Design review of a nanobody against a GNAT acetyltransferase domain protein

The target was an acetyltransferase (GNAT) domain protein from the Terrabacteria group.

Target sequence: MDYQEFGPERALEAIEIYGRNGWQDYLSQRDLIGRALDASLYTLGAFDGGRLAGFVRCVGDGTFVVLVQDLIVDPSYWRQGIGGTLLAHASQRFSQVPHFLLLTDEADGRANAFYQAMGMVTNDHGWDVAAYFRPRGRLLGA

Starting nanobody, numbered sequentially along the chain: QVQLVESGGGLVQPGRSLRLSCAASGYTISNQVMAWYRQAPGKQRELVASIVTEELTFYADSVKGRFTISRDNGKNTVYLQMNSLKPEDTAVYYCNVVMDDYWGQGTQVTVSS

Modelled complex:
């Protein structure tokens, strides 16, 4: 498995992976995916002989804030360590960034266990901050 | 077939040390987030330690400064060095591949006089 950064030139492959995972909110806005990849801080792909098997996509300035927006693996490649490797690369790449954060489904016990094992905490564990959202987004990716 | 096999548990007196090992087969643990959990009788399983890289490790507050997680990629093995053991550390200890949710069968650690 080769791990390499990529950009909007692979938007169609990224769209296929969103589709195979049932991430319909991304598919309904597929025309914007190339622009999102172009604007992303860091998009690392896992490649199996040139085939995109999964990727992690981070946004932010890379200095003070990084948000992990997507962590996604083609279902045919699940449970082979790809997702864990992708996120470990992103975490190490941005290990000096004070705000390294993500949003995930509260009900996803596996994802939440993984982020806790990486030493991450939810906002009510000593961070005395509130998160505010406009109620118009439906994109969860981490 | 993925297997995680823990070893190194036992009965020890307070203040002593143990080293747990977790040998993986059918799964390469390099670049994976690996963790040790423990479960005492009547309690929920709790995270004890995790390793993301050799330089990025995390610990429960109750074990900080006493326990050290490490990994030998050549042996495909994760370790937990447990120093200054206390009766409160008594539990079954489990090795875990966090993202892919693979678990070992556990090894018993009992700390008592």
């Amino acid at each position: 498995m080769d791990y390499q950064e990529f950009g909007p030139e692979r938007a169609l492959e990224a769209i296929e992976i969103y589709g195979r995972n049932g991430w319909q909110d991304y598919l309904s806005q597929r025309d914007l995916i190339g622009r999102a990849l172009d604007a992303s801080l860091y998009t690392l792909g896992a490649f199996d002989g040139g085939r995109l098997a999964g990727f992690v996509r981070c946004v932010g300035d890379g200095t003070f804030v990084v948000l992990v927006q997507d962590l996604i693996v083609d279902p045919s490649y699940w449970r082979q360590g790809i997702g864990g490797t992708l996120l470990a690369h992103a975490s190490q790449r941005f290990s000096q960034v004070p705000h390294f954060l993500l949003l995930t489904d509260e009900a996803d016990g596996r994802a939440n266990a993984f982020y806790q094992a990486m030493g991450m905490v939810t906002n009510d564990h000593g961070w005395d901050v509130a998160a505010y959202f406009r109620p118009r987004g439906r994109l969860l990716g981490a | 077939q993925v297997q995680l096999v823990e070893s190194g548990g036992g009965l020890v007196q307070p203040g002593r040390s143990l080293r747990l090992s977790c040998a993986a087969s059918g799964y390469t643990i390099s670049n994976q987030v690996m963790a040790w959990y423990r479960q005492a009788p009547g309690k929920q399983r709790e995270l004890v330690a995790s390793i993301v890289t050799e330089e990025l490790t995390f610990y429960a507050d109750s074990v900080k400064g006493r326990f050290t997680i490490s990994r030998d990629n050549g042996k495909n093995t994760v370790y937990l060095q447990m120093n200054s053991l206390k009766p409160e550390d008594t539990a079954v200890y489990y090795c875990n591949v966090v993202m892919d949710d693979y678990w070992g069968q556990g090894t018993q650690v009992t700390v008592s006089s």

All structures, and every judgment of whether a mutation strengthened, weakened or preserved binding, came from computation rather than measurement.

Round 1 applied Phe58Asn/Met99Phe/Asp100Asn to the starting nanobody, the first reference. In CDR2, Phe58 lay against target Met118 and Gly119. In CDR3, Met99 touched target Gly83, Gly84 and Phe114, while Asp100 hydrogen-bonded to target Arg79 and Gly81. With these mutations, engagement with the target was predicted to be severely impaired. No reliable bound structure emerged. Lost nonpolar contact at position 58 or a rigid ring at 99 could have been responsible, but the effects were not separable.

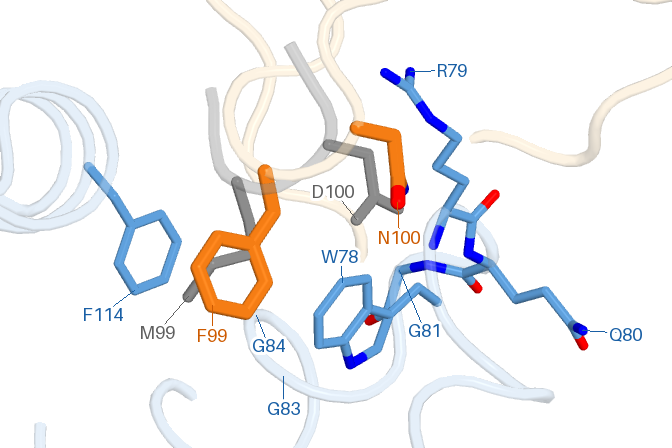
Met99Phe and Asp100Asn are shown near target Arg79, Gly81 and Phe114, with old side chains in gray, new ones in orange and target residues in blue. Throughout, dashed lines are the polar contacts of just the one model drawn; some don't hold up in repeat predictions, and the text doesn't count them.

Round 2 changed the binder by Tyr27Asn, replacing a CDR1 ring that rested on target Gln80 and Gly81. What followed was a large loss of predicted binding relative to the reference. The variant could not be placed with confidence, which suggested that the starting interface relied on the ring covering this target loop.

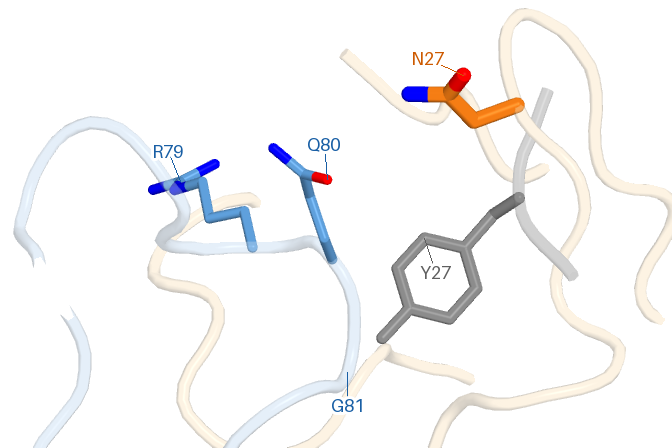
Tyr27Asn is shown beside target Arg79, Gln80 and Gly81.

Round 3 tried Tyr27Asp/Asn31Leu/Phe58Glu. Tyr27 had contacted target Gln80 and Gly81, Asn31 had grazed target Gly84, Thr85 and Ala88, and Phe58 had covered target Met118 and Gly119. The modelled outcome was a complex far less stable than the reference. There was no dependable pose to inspect. Trading two aromatic rings for acids plausibly removed useful packing, although no single mutation could be blamed.

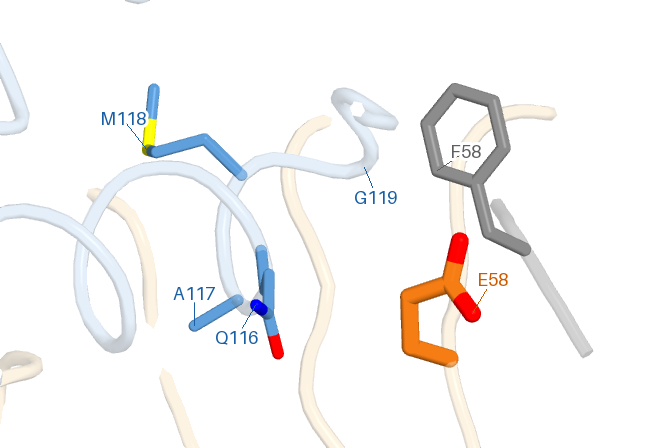
Phe58Glu is shown with target residues Gln116 to Gly119.

Round 4 combined Gln32Thr/Asp100Trp/Tyr102Asp. Gln32 had hydrogen-bonded to target Thr85 and the Gly81 backbone, Asp100 to target Arg79 and Gly81, and Tyr102 to the target Arg79 backbone. The combination was expected to lower affinity sharply, and the starting design remained the reference. Its binding geometry was unresolved. Disturbing several hydrogen-bonding residues while adding a bulky indole may have been more than this part of the interface could accommodate.

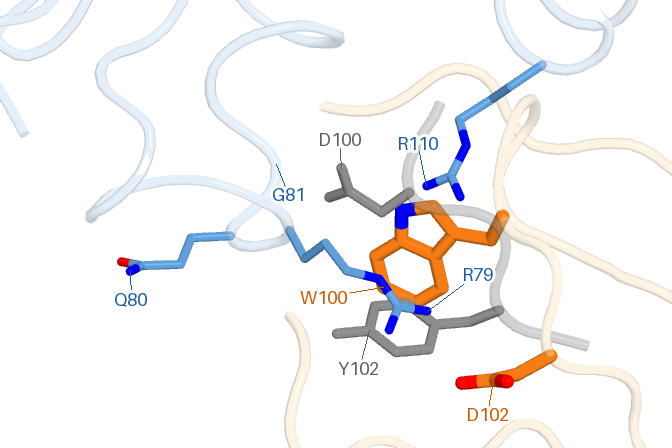
Asp100Trp and Tyr102Asp are laid onto the earlier design's pose, near target Arg79, Gln80, Gly81 and Arg110.

Round 5 introduced Tyr27Asn/Leu56Met/Met99Glu. Tyr27 had rested on target Gln80 and Gly81, Leu56 in CDR2 had no consistent partner, and Met99 had touched target Gly83, Gly84 and Phe114. With this set, engagement was predicted to be greatly enhanced, and the variant became the reference.

Met56 now reached target Ala88, Glu99 lay against target Phe114, and Asn27 made no lasting contact. Binder Gln32 gained a hydrogen bond to the target Arg79 backbone while giving up its packing on Gly81 and its bond to Thr85, and binder Val33 left target Phe114. Since Tyr27Asn alone had been damaging, one or both of the other mutations probably made the tyrosine dispensable. Their individual shares were unknown.

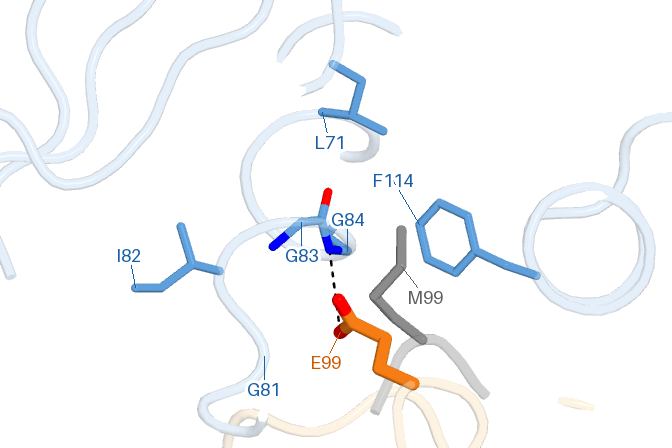
Met99Glu is shown among target Leu71, Gly81 to Gly84, and Phe114.

Round 6 changed the new reference by Val98Tyr, at a CDR3 position nestled against target Phe114 and Ala117. A steep fall in predicted binding followed. No credible complex was obtained. Valine probably suited the limited space against this helix, where a much longer tyrosine would struggle to fit.

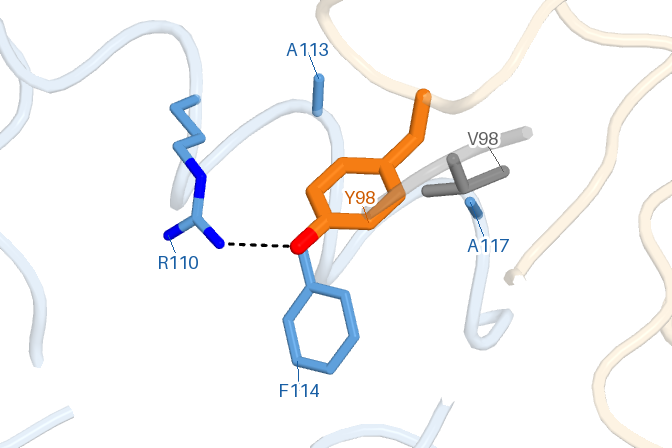
Val98Tyr is shown against target Arg110, Ala113, Phe114 and Ala117.

Round 7 tested Gln32Lys, at the CDR1 residue that hydrogen-bonded to the backbone of target Arg79. The computed outcome was a more stable complex, and Lys32 joined the reference. Lysine kept the same backbone contact, so the contacts alone did not explain the gain. Its long, positively charged side chain may have been a better partner for a backbone carbonyl.

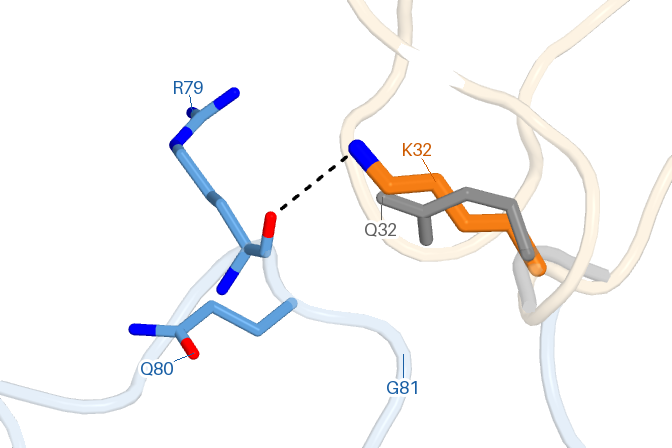
Gln32Lys is shown beside target Arg79, Gln80 and Gly81.

Round 8 made the mutation Glu54Ala, at a CDR2 residue with no persistent target contact. It was expected to leave affinity about intact, and it was not carried forward. Alanine did not engage the target either, consistent with a side chain outside the interface. Binder Asp101 picked up contact with target Arg110, without evident benefit.

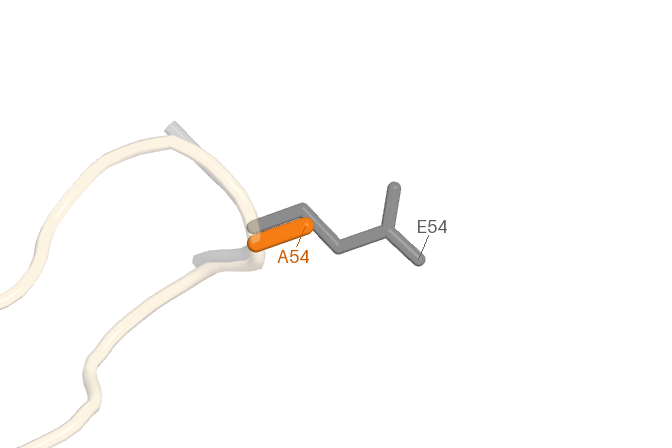
Glu54Ala is shown with no target residue near enough to be drawn.

Round 9 examined Glu99Phe. In the reference, Glu99 touched target Gly81 and Phe114, hydrogen-bonded to the target Gly84 backbone, and used its own backbone to bond with target Arg110. With phenylalanine there, engagement was predicted to be badly impaired. The model settled on no trustworthy pose. A carboxylate can accept a hydrogen bond from a backbone amide in a glycine-rich stretch of helix, whereas the ring probably added bulk and offered no equivalent bond.

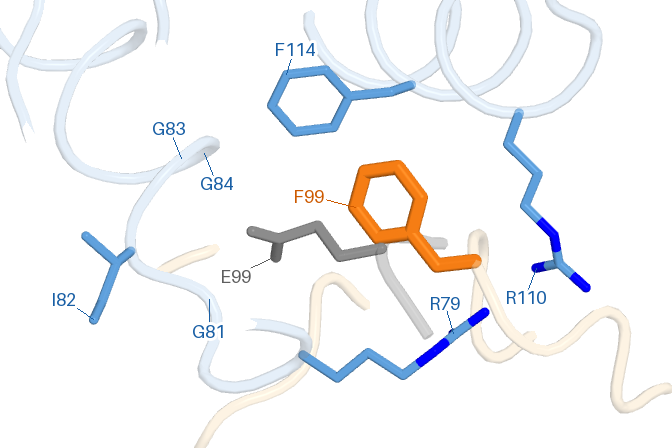
Glu99Phe is shown among target Gly81, Gly84, Arg110 and Phe114.

Round 10 altered the binder by Phe58Ile, replacing the ring over target Met118 and Gly119. What followed for predicted binding was a large impairment. Isoleucine still touched both residues, and binder Met56 gained contact with target Met118, so lost partners did not account for the result. A flat ring may have covered this turn of the target better than a branched side chain could.

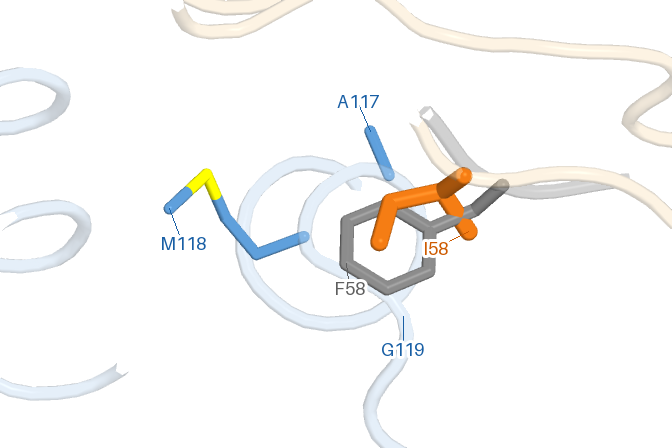
Phe58Ile is shown with target Ala117, Met118 and Gly119.

Round 11 applied Glu99Asn/Asp100Trp/Asp101Gln to CDR3. Glu99 had engaged target Gly81, Gly84, Arg110 and Phe114, Asp100 had leaned on target Arg79 and bonded to it through its own backbone, and Asp101 had only brushed target Arg110. The modelled outcome was strong destabilization relative to the reference.

The binder shifted, leaving Asn99 against target Phe114, Trp100 against target Gln80 and Gln101 against target Arg79. New contacts formed with target Gly84, Thr85 and Ala117, but the hydrogen bonds from binder positions 32, 99 and 100 disappeared, as did packing by Ser50 on target Ala117 and Met56 on target Ala88. The new contacts apparently did not compensate.

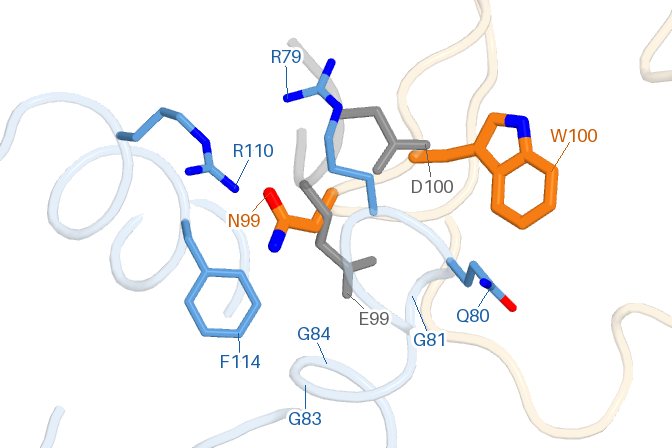
Glu99Asn and Asp100Trp are shown near target Arg79, Gln80, Gly84, Arg110 and Phe114.

Round 12 tried Val52Ser, at a CDR2 residue that sat against target Met118. This mutation was expected to lower affinity far below that of the reference. No convincing bound arrangement was found. A small polar serine was probably a poor substitute for valine beside the hydrophobic methionine.

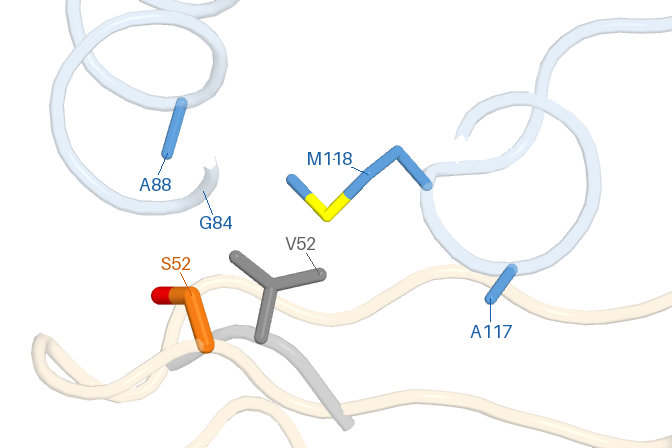
Val52Ser is shown near target Gly84, Ala88, Ala117 and Met118.

Round 13 introduced Ser50Trp. The CDR2 serine had touched target Ala117 and hydrogen-bonded to its backbone. With tryptophan in its place, engagement was predicted to be much weaker than in the reference. Trp50 reached target Ala88 and Met118 and bonded to the Met118 backbone, and further contacts appeared elsewhere. However, binder Val52 and Phe58 lost target Met118, and binder Val98 lost target Ala117. The indole seemed to have made its contacts by displacing more valuable ones.

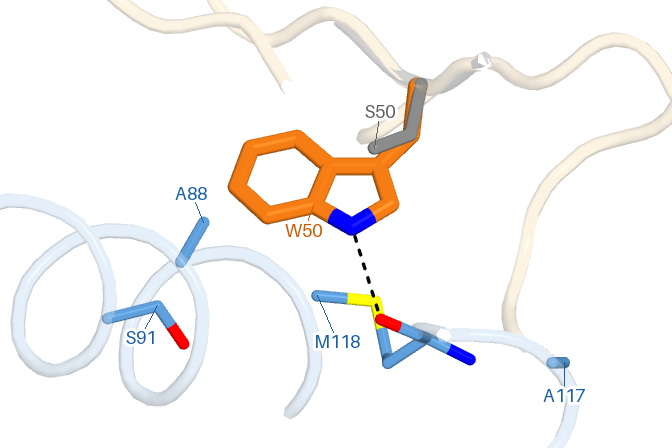
Ser50Trp is shown with the old binder laid onto the new pose, near target Ala88, Ser91, Ala117 and Met118.

Round 14 changed the reference by Phe58Glu alone, again replacing the ring on target Met118 and Gly119. A major loss of predicted binding followed. The variant's position on the target was uncertain. Glutamate offered less nonpolar surface and would probably have been costly to bury without a complementary charge.

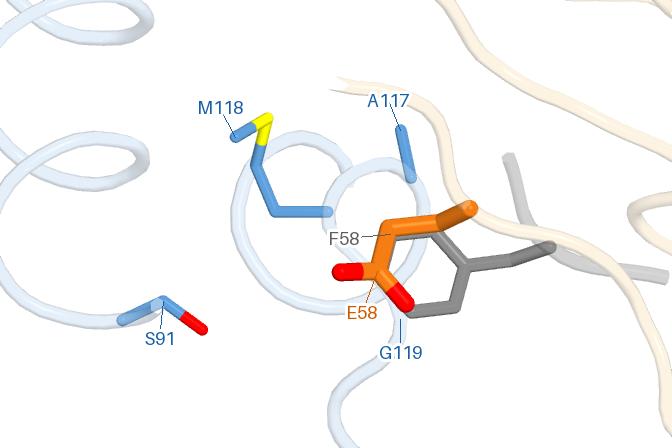
Phe58Glu is shown near target Ser91, Ala117, Met118 and Gly119.

Round 15 combined Val52Asn/Phe58Asn/Asp101Tyr. Val52 and Phe58 had shared target Met118, Phe58 had also covered target Gly119, and Asp101 had lightly touched target Arg110. The computed outcome was a complex far less stable than the reference. No reliable structure resulted. Making both methionine partners polar was a likely cause, given the single mutations at those positions, while the effect of Tyr101 remained unknown.

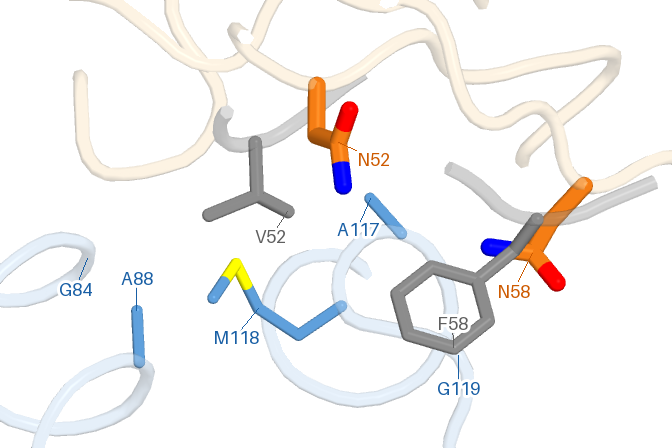
Phe58Asn and Val52Asn are shown around target Ala88, Ala117, Met118 and Gly119.

Round 16 tested Lys32Asn, replacing the lysine that bonded to the target Arg79 backbone. It was expected to lower affinity, and the reference kept Lys32. Asparagine only skimmed target Arg79 and Gly81, and the hydrogen bond was gone. Since both glutamine and lysine had made that bond, the shorter side chain probably lacked the reach.

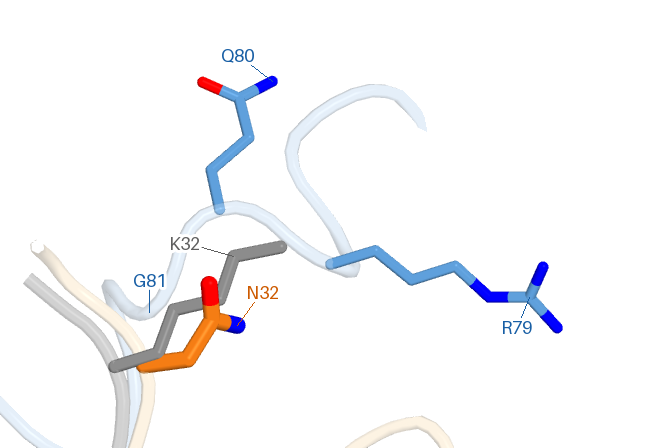
Lys32Asn is shown beside target Arg79, Gln80 and Gly81.

Round 17 examined Tyr102Asp, at a CDR3 residue that had only marginal contact with target Arg79 in the reference. With aspartate there, engagement was predicted to be enhanced, and the mutation was kept. Asp102 formed a salt bridge with target Arg79, so charge pairing was the likely source of the gain. The same mutation had been part of the unfavorable set in round 4, on a different background and alongside two other changes.

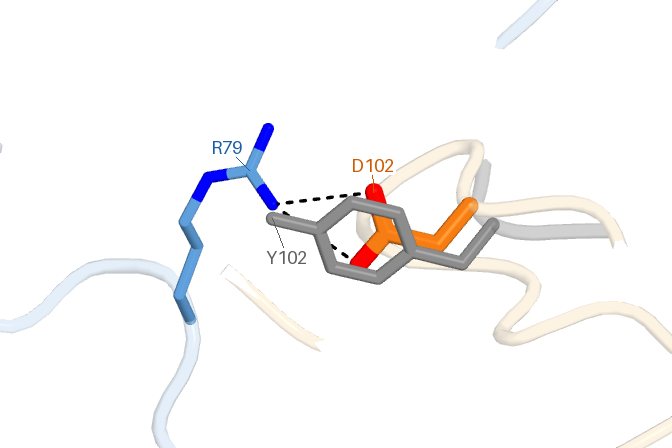
Tyr102Asp is shown with target Arg79.

The best design overall carried Tyr27Asn/Gln32Lys/Leu56Met/Met99Glu/Tyr102Asp. It was predicted to bind far better than the starting nanobody, and its interface was modelled with confidence.

Final sequence: QVQLVESGGGLVQPGRSLRLSCAASGNTISNKVMAWYRQAPGKQRELVASIVTEEMTFYADSVKGRFTISRDNGKNTVYLQMNSLKPEDTAVYYCNVVEDDDWGQGTQVTVSS

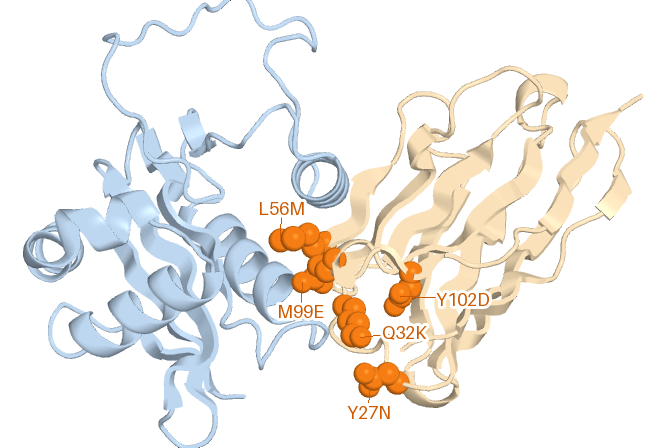
The whole final complex is shown with the target in pale blue, the binder in pale orange and the side chains that differ from the start as orange spheres.

Taken together, the predictions favored close nonpolar packing over target Phe114, Ala117, Met118 and Gly119. On the binder, that meant compact hydrophobic residues at 52 and 98, an aromatic ring at 58, and a small serine at 50 bonding to the target Ala117 backbone. Binder Val33 and Leu47 also touched this helix but were never varied. Met56 extended the interface to target Ala88 and Gln92, although its contribution was never isolated.

Along target Arg79 to Gly84, the predictions favored polar partners of suitable length and charge. These were a long hydrogen-bond donor at binder position 32, with lysine the best tried, a glutamate at 99 reaching the target Gly84 backbone, and an aspartate at 102 pairing with target Arg79. Binder Asn31 and the Asp100 backbone added hydrogen bonds to the same stretch. Position 54 tolerated alanine, whereas Tyr27 was given up without a net loss only alongside Met56 and Glu99.

The predictions argued against large aromatics at binder positions 50, 98 and 99, polar replacements at 52 or 58, isoleucine at 58, and a shortened side chain at 32. Changes to Asp100 appeared only in unfavorable combinations, so they warranted caution without being individually implicated.